Side-chain chemistry of a nanobody against UDP-N-acetylglucosamine kinase

A surface that mixes hydrocarbon with polar groups poses a chemical problem: a binder gains by covering the greasy parts, but pays for any polar group it strips of water and leaves without a partner. Here that surface is a patch of helices, strand and loops on UDP-N-acetylglucosamine kinase from the Terrabacteria group, and the binder is a 123-residue nanobody.

Target sequence, possibly one domain of the protein: MKNKGYEVQLALIATKPELSYLSTLIRYEELYILNPNQARATPKEHHDFIVNHLVDNTRQLEELAIFERIQIYQRDRSCVYDSKENTTSAAEVLQEYLFGKWSKVEEEMLKSGEERLKDLTNRNGC

Starting nanobody: QVQLVESGGGLVQAGGSLRLSCAASGATLSNALMTWFRQAPGKEREFVAAVFWSSGSTTYLPSVKGRFTISRDNAKNTVYLQMSSLKPEDTAVYYCGGIFFSDDGSGLFLLYWGQGTQVTVSS

The two are predicted to dock like this:
Amino acid sequence: MKNKGYEVQLALIATKPELSYLSTLIRYEELYILNPNQARATPKEHHDFIVNHLVDNTRQLEELAIFERIQIYQRDRSCVYDSKENTTSAAEVLQEYLFGKWSKVEEEMLKSGEERLKDLTNRNGC
Amino acid sequence: QVQLVESGGGLVQAGGSLRLSCAASGATLSNALMTWFRQAPGKEREFVAAVFWSSGSTTYLPSVKGRFTISRDNAKNTVYLQMSSLKPEDTAVYYCGGIFFSDDGSGLFLLYWGQGTQVTVSS
Repeated sequence: MKNKGYEVQLALIATKPELSYLSTLIRYEELYILNPNQARATPKEHHDFIVNHLVDNTRQLEELAIFERIQIYQRDRSCVYDSKENTTSAAEVLQEYLFGKWSKVEEEMLKSGEERLKDLTNRNGC
Repeated sequence: QVQLVESGGGLVQAGGSLRLSCAASGATLSNALMTWFRQAPGKEREFVAAVFWSSGSTTYLPSVKGRFTISRDNAKNTVYLQMSSLKPEDTAVYYCGGIFFSDDGSGLFLLYWGQGTQVTVSS
């Protein structure tokens, strides 16, 4: 989120909850390699709580009109929603990307991330 | 649990001033966008002001710019709305809100609201 003097914009990253949680685990293991005493894990219950409220919270933000522009990106930085170019709800698009069908790319990201996590945990545990 | 508690509302004559407070508990505000909204009877909720906690950057509803000031106090974990030159059309319930972003790189956020405080501006 930024304020550049003329407008306030919101940029969201839409990714499947399983992928976003996997990313937090990978980040923890990478930080552990660099600084074992400072690495902190994200509790799964906390992550799930936020995910379960994200769509409704986004809908509330849309209704409040606090942001002149809302954009939604995938993790690869592709833009899948822009409130200045789309008439649909940002919350509805977000819901489809969070909880809708998995693409082949998303399935491959999950598999690759799980392999990365296994490599990291073996290195840290060994 | 995050809680947002507003105070400082009341009855004031046109041209007067009030200071609203919003005390936050249960969360750090370092990654938060703190907001004030208002809702008059029979009308939709309207954005008033916001401050990004880390940078202090602010934005305002145009009709209140120059009359209202949003500010923060890190030591008290509190956001303020200083209202001056009040007009009858400023009469509303004022709500404190917060958008709390995760600091783990996930892009996730939570949204919390206070219960509201009534501001009544008489002519």

All structures and outcomes here are computed rather than measured, so every effect on binding is a prediction. Each round is compared with the parent sequence, the best design up to that point. Numbering runs sequentially along each chain, not by an antibody scheme, and residues belong to the binder unless marked as the target's.

Round 1. Problem: Do L33E and Y112H compromise recognition of the target? Solution: Yes, predicted recognition is compromised, and the parent sequence stays. L33 in CDR1 lies against target M1 and F67, while Y112 in CDR3 only grazes target F49. The variant cannot be placed reliably. A carboxylate among nonpolar neighbors is a plausible cause, but the two substitutions are not tested separately.

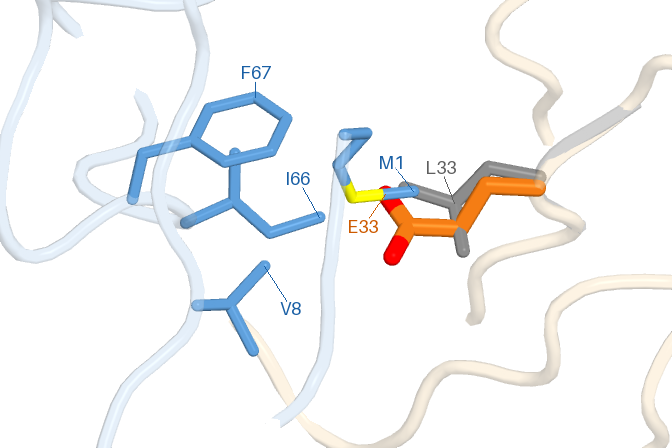
L33E laid onto the earlier design's pose, with the old side chain in gray, the new one in orange, and target M1, V8, I66 and F67 in blue. Throughout, dashed lines are the polar contacts of just the one model drawn; the description keeps to bonds found in a majority of the models.

Round 2. Problem: Does A50V weaken the interaction between the binder and the target? Solution: No, the modeled interaction is essentially unaffected, and the substitution is not kept. Neither side chain at this CDR2 position makes lasting contact with the target. The hydrogen bond from the D103 backbone to target R27 disappears without evident cost.

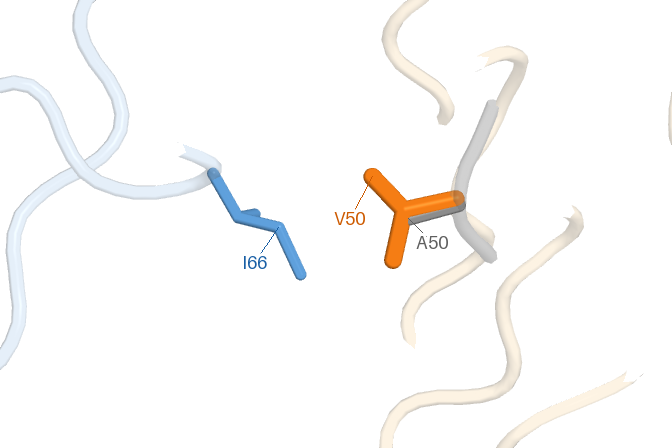
A50V, shown with target I66.

Round 3. Problem: What is the expected affinity change for the L111D variant? Solution: A predicted decrease, so leucine stays. L111 in CDR3 rests against target N57, Q60 and L61, along one helix. With aspartate, no dependable binding pose emerges. Its short, charged side chain probably covers that helix poorly and is costly to remove from water.

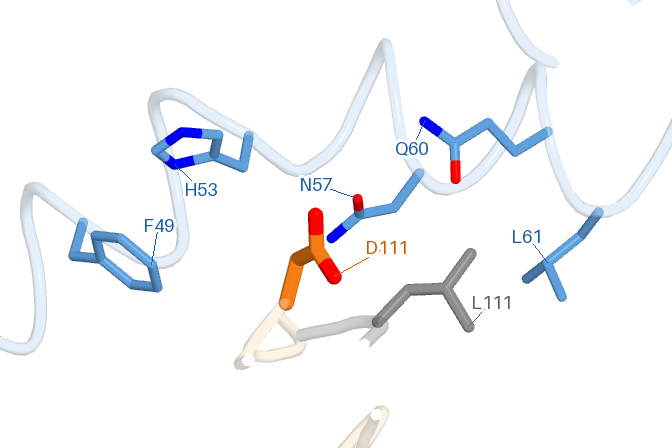
L111D, shown with target N57, Q60 and L61.

Round 4. Problem: Is L108Y tolerated without loss of affinity? Solution: Yes, and predicted affinity even improves, making this the parent sequence. L108 in CDR3 touches target H47, I50 and V51. Tyrosine keeps those neighbors, reaches target S20, L54 and L98, and hydrogen-bonds to the backbone of target T15. The ring appears to fill hydrophobic space that leucine leaves open, while carrying its hydroxyl to a polar partner.

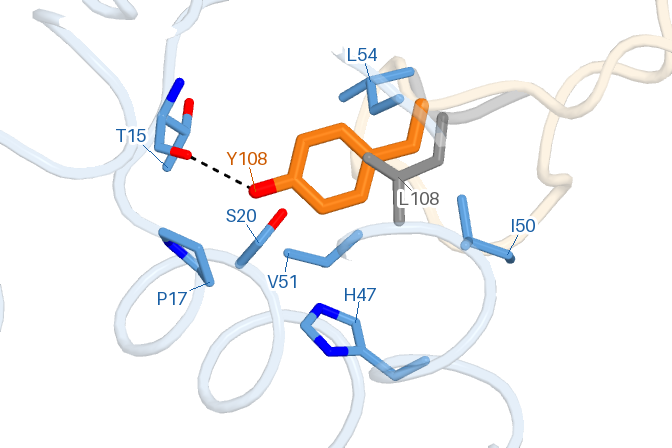
L108Y, shown with target T15, S20, H47, I50, V51 and L54.

Round 5. Problem: Do Y108L and F109L compromise recognition of the target? Solution: Yes, predicted recognition is severely compromised, and both are discarded. In the parent sequence, F109 sits beside Y108 and contacts target L12, L54, N57, T58 and L61. The variant has no trustworthy pose. Y108L undoes the previous gain, and the size of the drop suggests that leucine also fits position 109 less well.

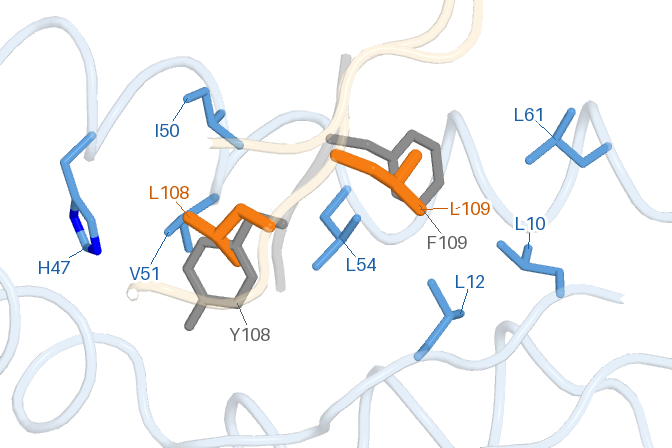
Y108L and F109L, shown with target L12, I50, V51, L54 and L61.

Round 6. Problem: Does D104Y weaken the interaction? Solution: No, the computed interaction is essentially unaffected, and aspartate stays. In this parent sequence, D104 in CDR3 leans on target T24. Tyrosine also touches target T42, H47 and I50, but the contacts do not explain why that wider reach brings no gain.

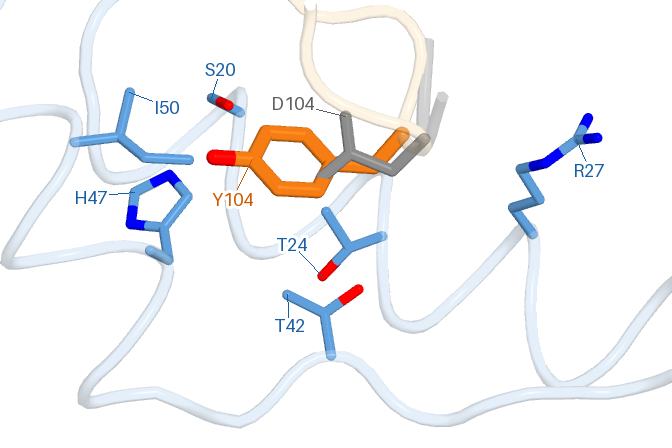
D104Y, shown with target T24, T42, H47 and I50.

Round 7. Problem: What is the expected affinity change for the variant with F109D and L111R? Solution: A large predicted decrease, so neither is kept. F109 and L111 both cover target N57 and L61, with F109 also meeting target L12 and L54. No reliable complex is obtained once both are charged. This leucine-rich surface probably offers little to offset burying a charge, though each substitution's share is unknown.

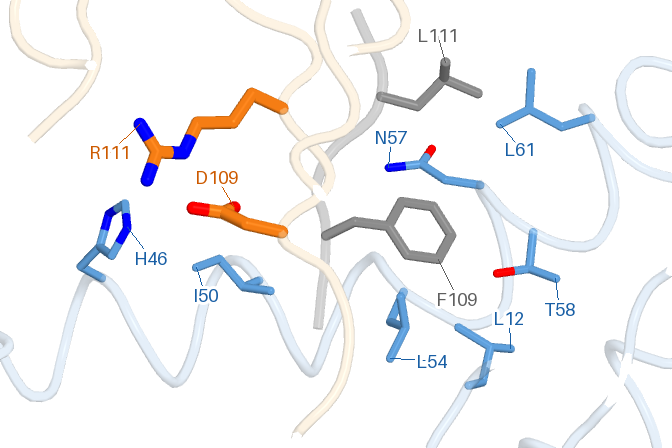
F109D and L111R, shown with target L12, L54, N57 and L61.

Round 8. Problem: Are S106F and F109P tolerated without loss of affinity? Solution: Yes, predicted affinity is about unchanged, and the parent sequence stays. S106 in CDR3 only skims target I13 and S20, whereas phenylalanine settles against target S20 and S23. P109 retains contact with target L12, L54 and L61, and its backbone hydrogen-bonds to target N57. Elsewhere, T59 leaves target V8, D104 leaves target T24, and Y108 loses its bond to target T15. Gains may offset losses, so proline alone is not shown to be harmless.

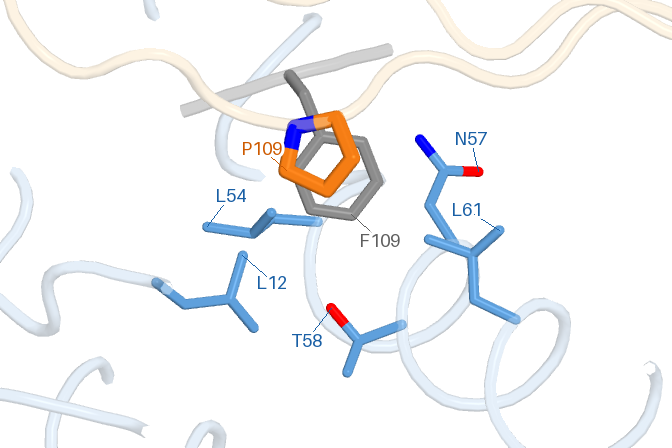
F109P, shown with target L12, L54, N57, T58 and L61.

Round 9. Problem: Do Y108V and L111Y compromise recognition of the target? Solution: Yes, predicted recognition suffers greatly, and both are dropped. The variant's placement is uncertain. Valine is probably too short to span from target I50 to target T15 as Y108 does, and tyrosine may crowd the helix where L111 meets target N57, Q60 and L61. Either or both could be responsible.

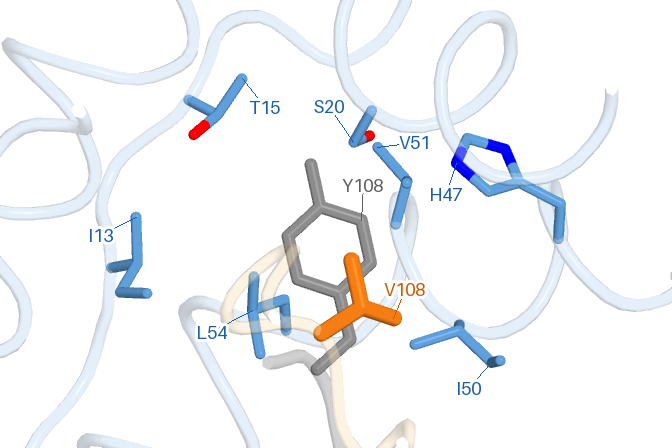
Y108V, shown with target T15, S20, H47, I50, V51 and L54.

Round 10. Problem: Do S55G and Y108L weaken the interaction? Solution: Yes, they weaken the modeled interaction and are not kept. Position 55 in CDR2 has no persistent target contact before or after. L108 holds only target I50 and V51, giving up tyrosine's wider reach and its bond to target T15, although T59 gains a hydrogen bond to the backbone of target Y6. Round 4 isolates the opposite exchange, which points to Y108L as the likely cause.

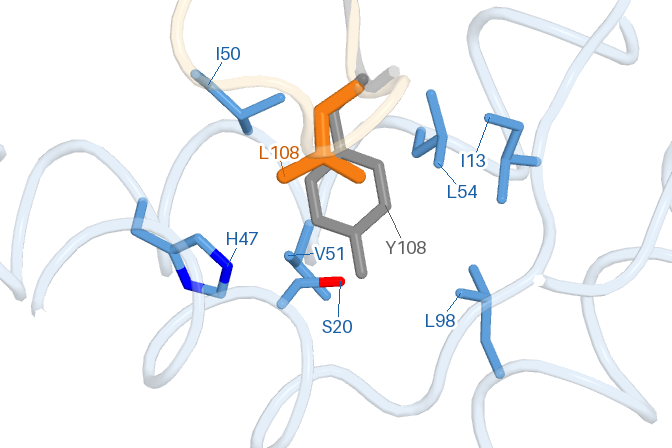
Y108L, shown with target S20, H47, I50, V51, L54 and L98.

Round 11. Problem: What is the expected affinity change for the Y108T variant? Solution: A predicted decrease, so tyrosine stays. No convincing pose is available to show threonine's contacts. It has a hydroxyl too, but presumably cannot carry it as far as target T15 or cover target I50, V51, L54 and L98 as the ring does.

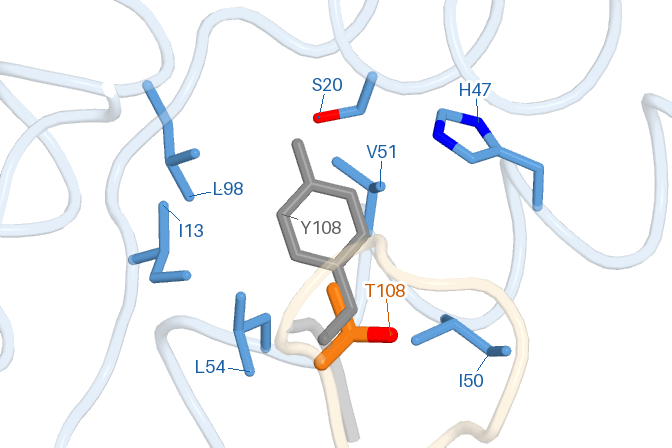
Y108T, shown with target S20, H47, I50, V51, L54 and L98.

Round 12. Problem: Are F109Y and Y112I tolerated without loss of affinity? Solution: Yes, and computed affinity even improves, so both enter the parent sequence. Y109 still lies against target L12, L54, N57 and L61, and now hydrogen-bonds to the backbone and side chain of target T58. I112 gives up a marginal touch on target F49. Nearby, D104 gains contact with target T42, and the G105 and S106 backbones bond to target R75 and S20, respectively. The added hydroxyl is an attractive explanation, but Y112I may also contribute.

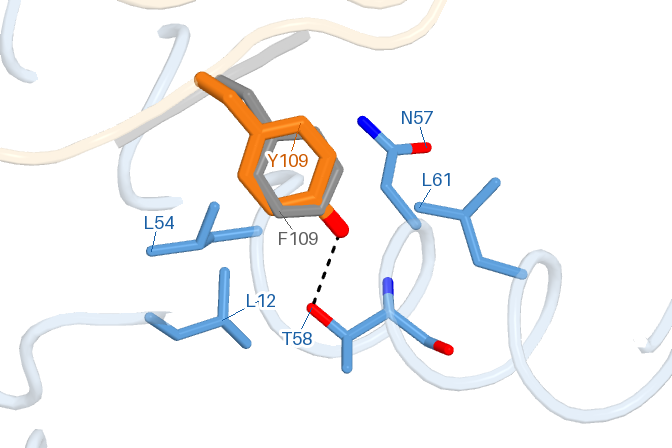
F109Y, shown with target L12, L54, N57, T58 and L61.

Round 13. Problem: Do S106L and Y108M compromise recognition of the target? Solution: Yes, modeled recognition is compromised, and the parent sequence stands. L106 touches target S20 but lacks serine's backbone hydrogen bonds to target S20 and R75. M108 keeps only target I50, V51 and L54. D103 loses its bond to target R27, and D104 parts from target T24 and T42. New hydrogen bonds from G107 and Y109 to the backbone at target I13 and N57, respectively, apparently do not compensate.

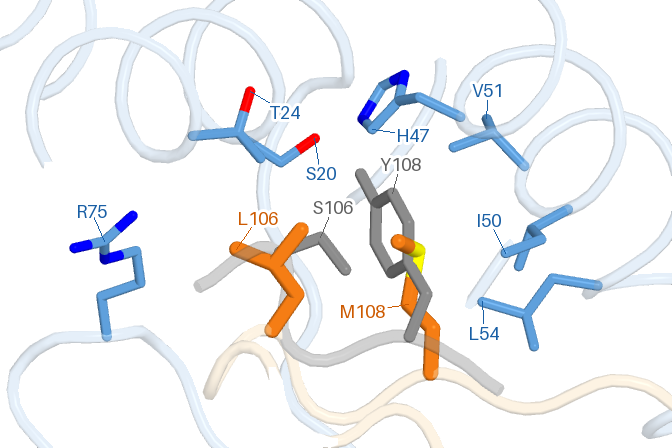
Y108M and S106L, shown with target S20, I50, V51, L54 and R75.

Round 14. Problem: Do T35M and L110M weaken the interaction? Solution: No, the predicted interaction tightens, and both are carried forward. T35 in CDR1 scarcely reaches target I66, whereas methionine rests against it. In CDR3, M110 keeps leucine's contact with target I50 and trades target F49 for target H46. Long, flexible, nonpolar side chains may follow these surfaces more closely, though neither substitution can be credited alone.

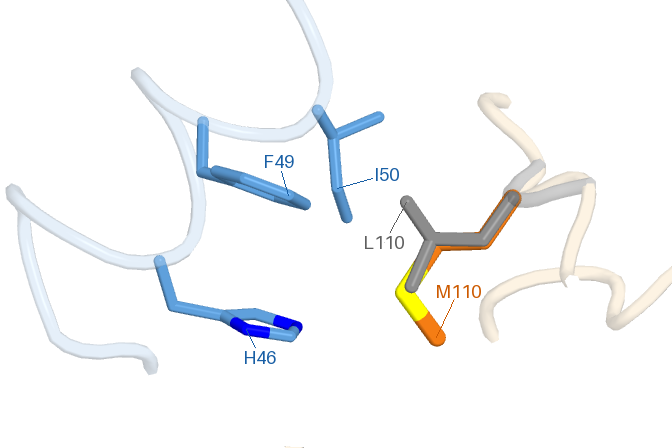
L110M, shown with target H46, F49 and I50.

Round 15. Problem: What is the expected affinity change for the variant with G107Y and Y109R? Solution: A steep predicted decrease, so both are discarded. G107 in CDR3 only brushes target I13 and R75, while Y109 sits among target leucines and bonds to target T58. The variant cannot be positioned with confidence. Arginine would bring charge into that hydrophobic patch, and replacing glycine may crowd or strain the loop.

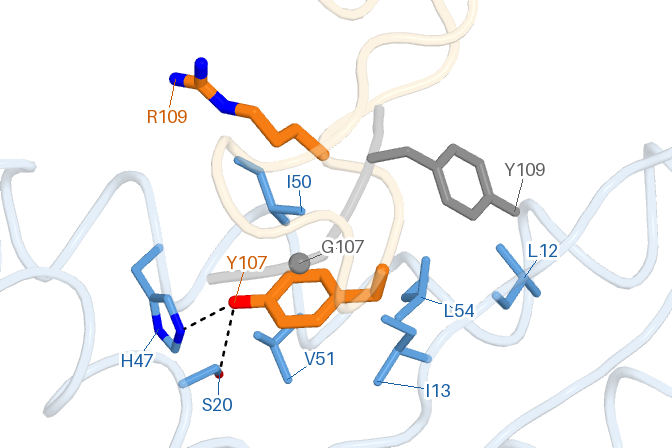
Y109R and G107Y, shown with target L12, I13, S20, I50 and L54.

Round 16. Problem: Are D104E and L111M tolerated without loss of affinity? Solution: No, much of the predicted affinity is lost, and neither is kept. D104 contacts target T24 and hydrogen-bonds to target T42, but glutamate merely grazes target R27. The D103 backbone loses its bond to target R27, and the S106 backbone its bonds to target S20 and R75. M111 retains target N57, Q60 and L61. This suggests that glutamate unsettles the loop, although a cost from methionine cannot be excluded.

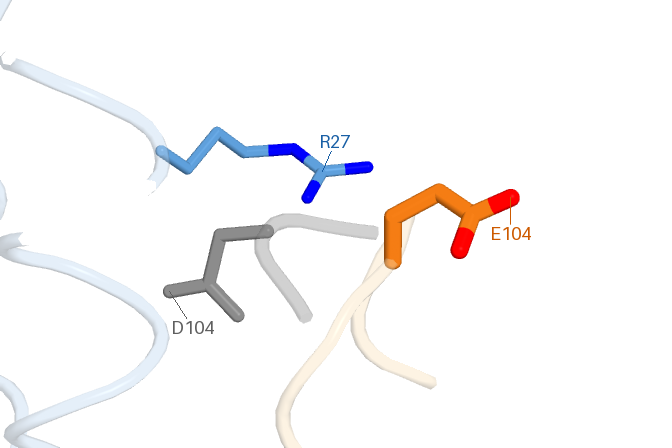
D104E, with the old binder laid onto the new pose and target R27 drawn.

Round 17. Problem: Does D104N compromise recognition of the target? Solution: No, predicted recognition is essentially unaffected, and aspartate stays. Asparagine, similar in shape but neutral, preserves the contact with target T24 and the hydrogen bond to target T42. The negative charge therefore seems dispensable, in agreement with round 6.

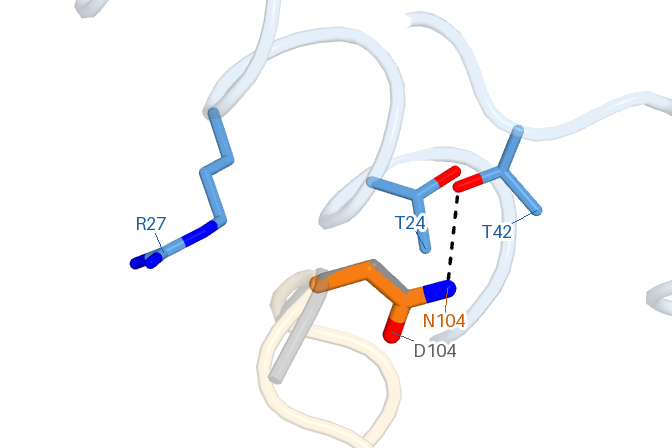
D104N, shown with target T24, R27 and T42.

The best design overall comes from round 14. It carries T35M, L108Y, F109Y, L110M and Y112I, is predicted to bind far better than the starting nanobody, and has a confidently modeled interface.

Final sequence: QVQLVESGGGLVQAGGSLRLSCAASGATLSNALMMWFRQAPGKEREFVAAVFWSSGSTTYLPSVKGRFTISRDNAKNTVYLQMSSLKPEDTAVYYCGGIFFSDDGSGYYMLIWGQGTQVTVSS

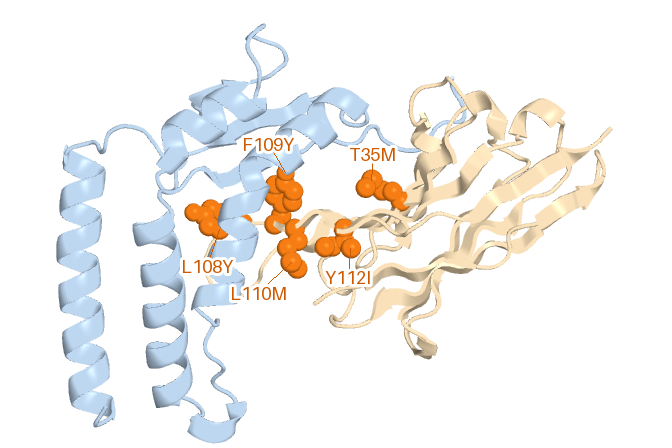
The whole final complex, with the target in pale blue, the binder in pale orange, and side chains that differ from the start as orange spheres.

The predictions favor a CDR3 that covers the target's hydrophobic surface while pairing with the polar groups beside it. The clearest preference is for tyrosine at 108, lying against target I50, V51 and L54 and bonding to the backbone of target T15. Position 109 suits an uncharged side chain against target L12, L54 and L61, with tyrosine also engaging target T58. Leucine suits 111. Methionines at 35 and 110 are favored as a pair, just as Y109 is favored together with I112.

Around this core, L33 and I99 meet target F67, and framework residues F37, R45, F47 and W113 between them cover target L64 and I66, though most of these positions go untested. The backbone of residues 103 to 106 bonds to target R27, R75 and S20, and position 104 accepts aspartate, asparagine or tyrosine.

The predictions argue against smaller or nonaromatic side chains at 108 and against aspartate at 111. On the weaker evidence of paired substitutions, they also disfavor charge at 33 or 109, arginine or tyrosine at 111, bulk at 107 and glutamate at 104.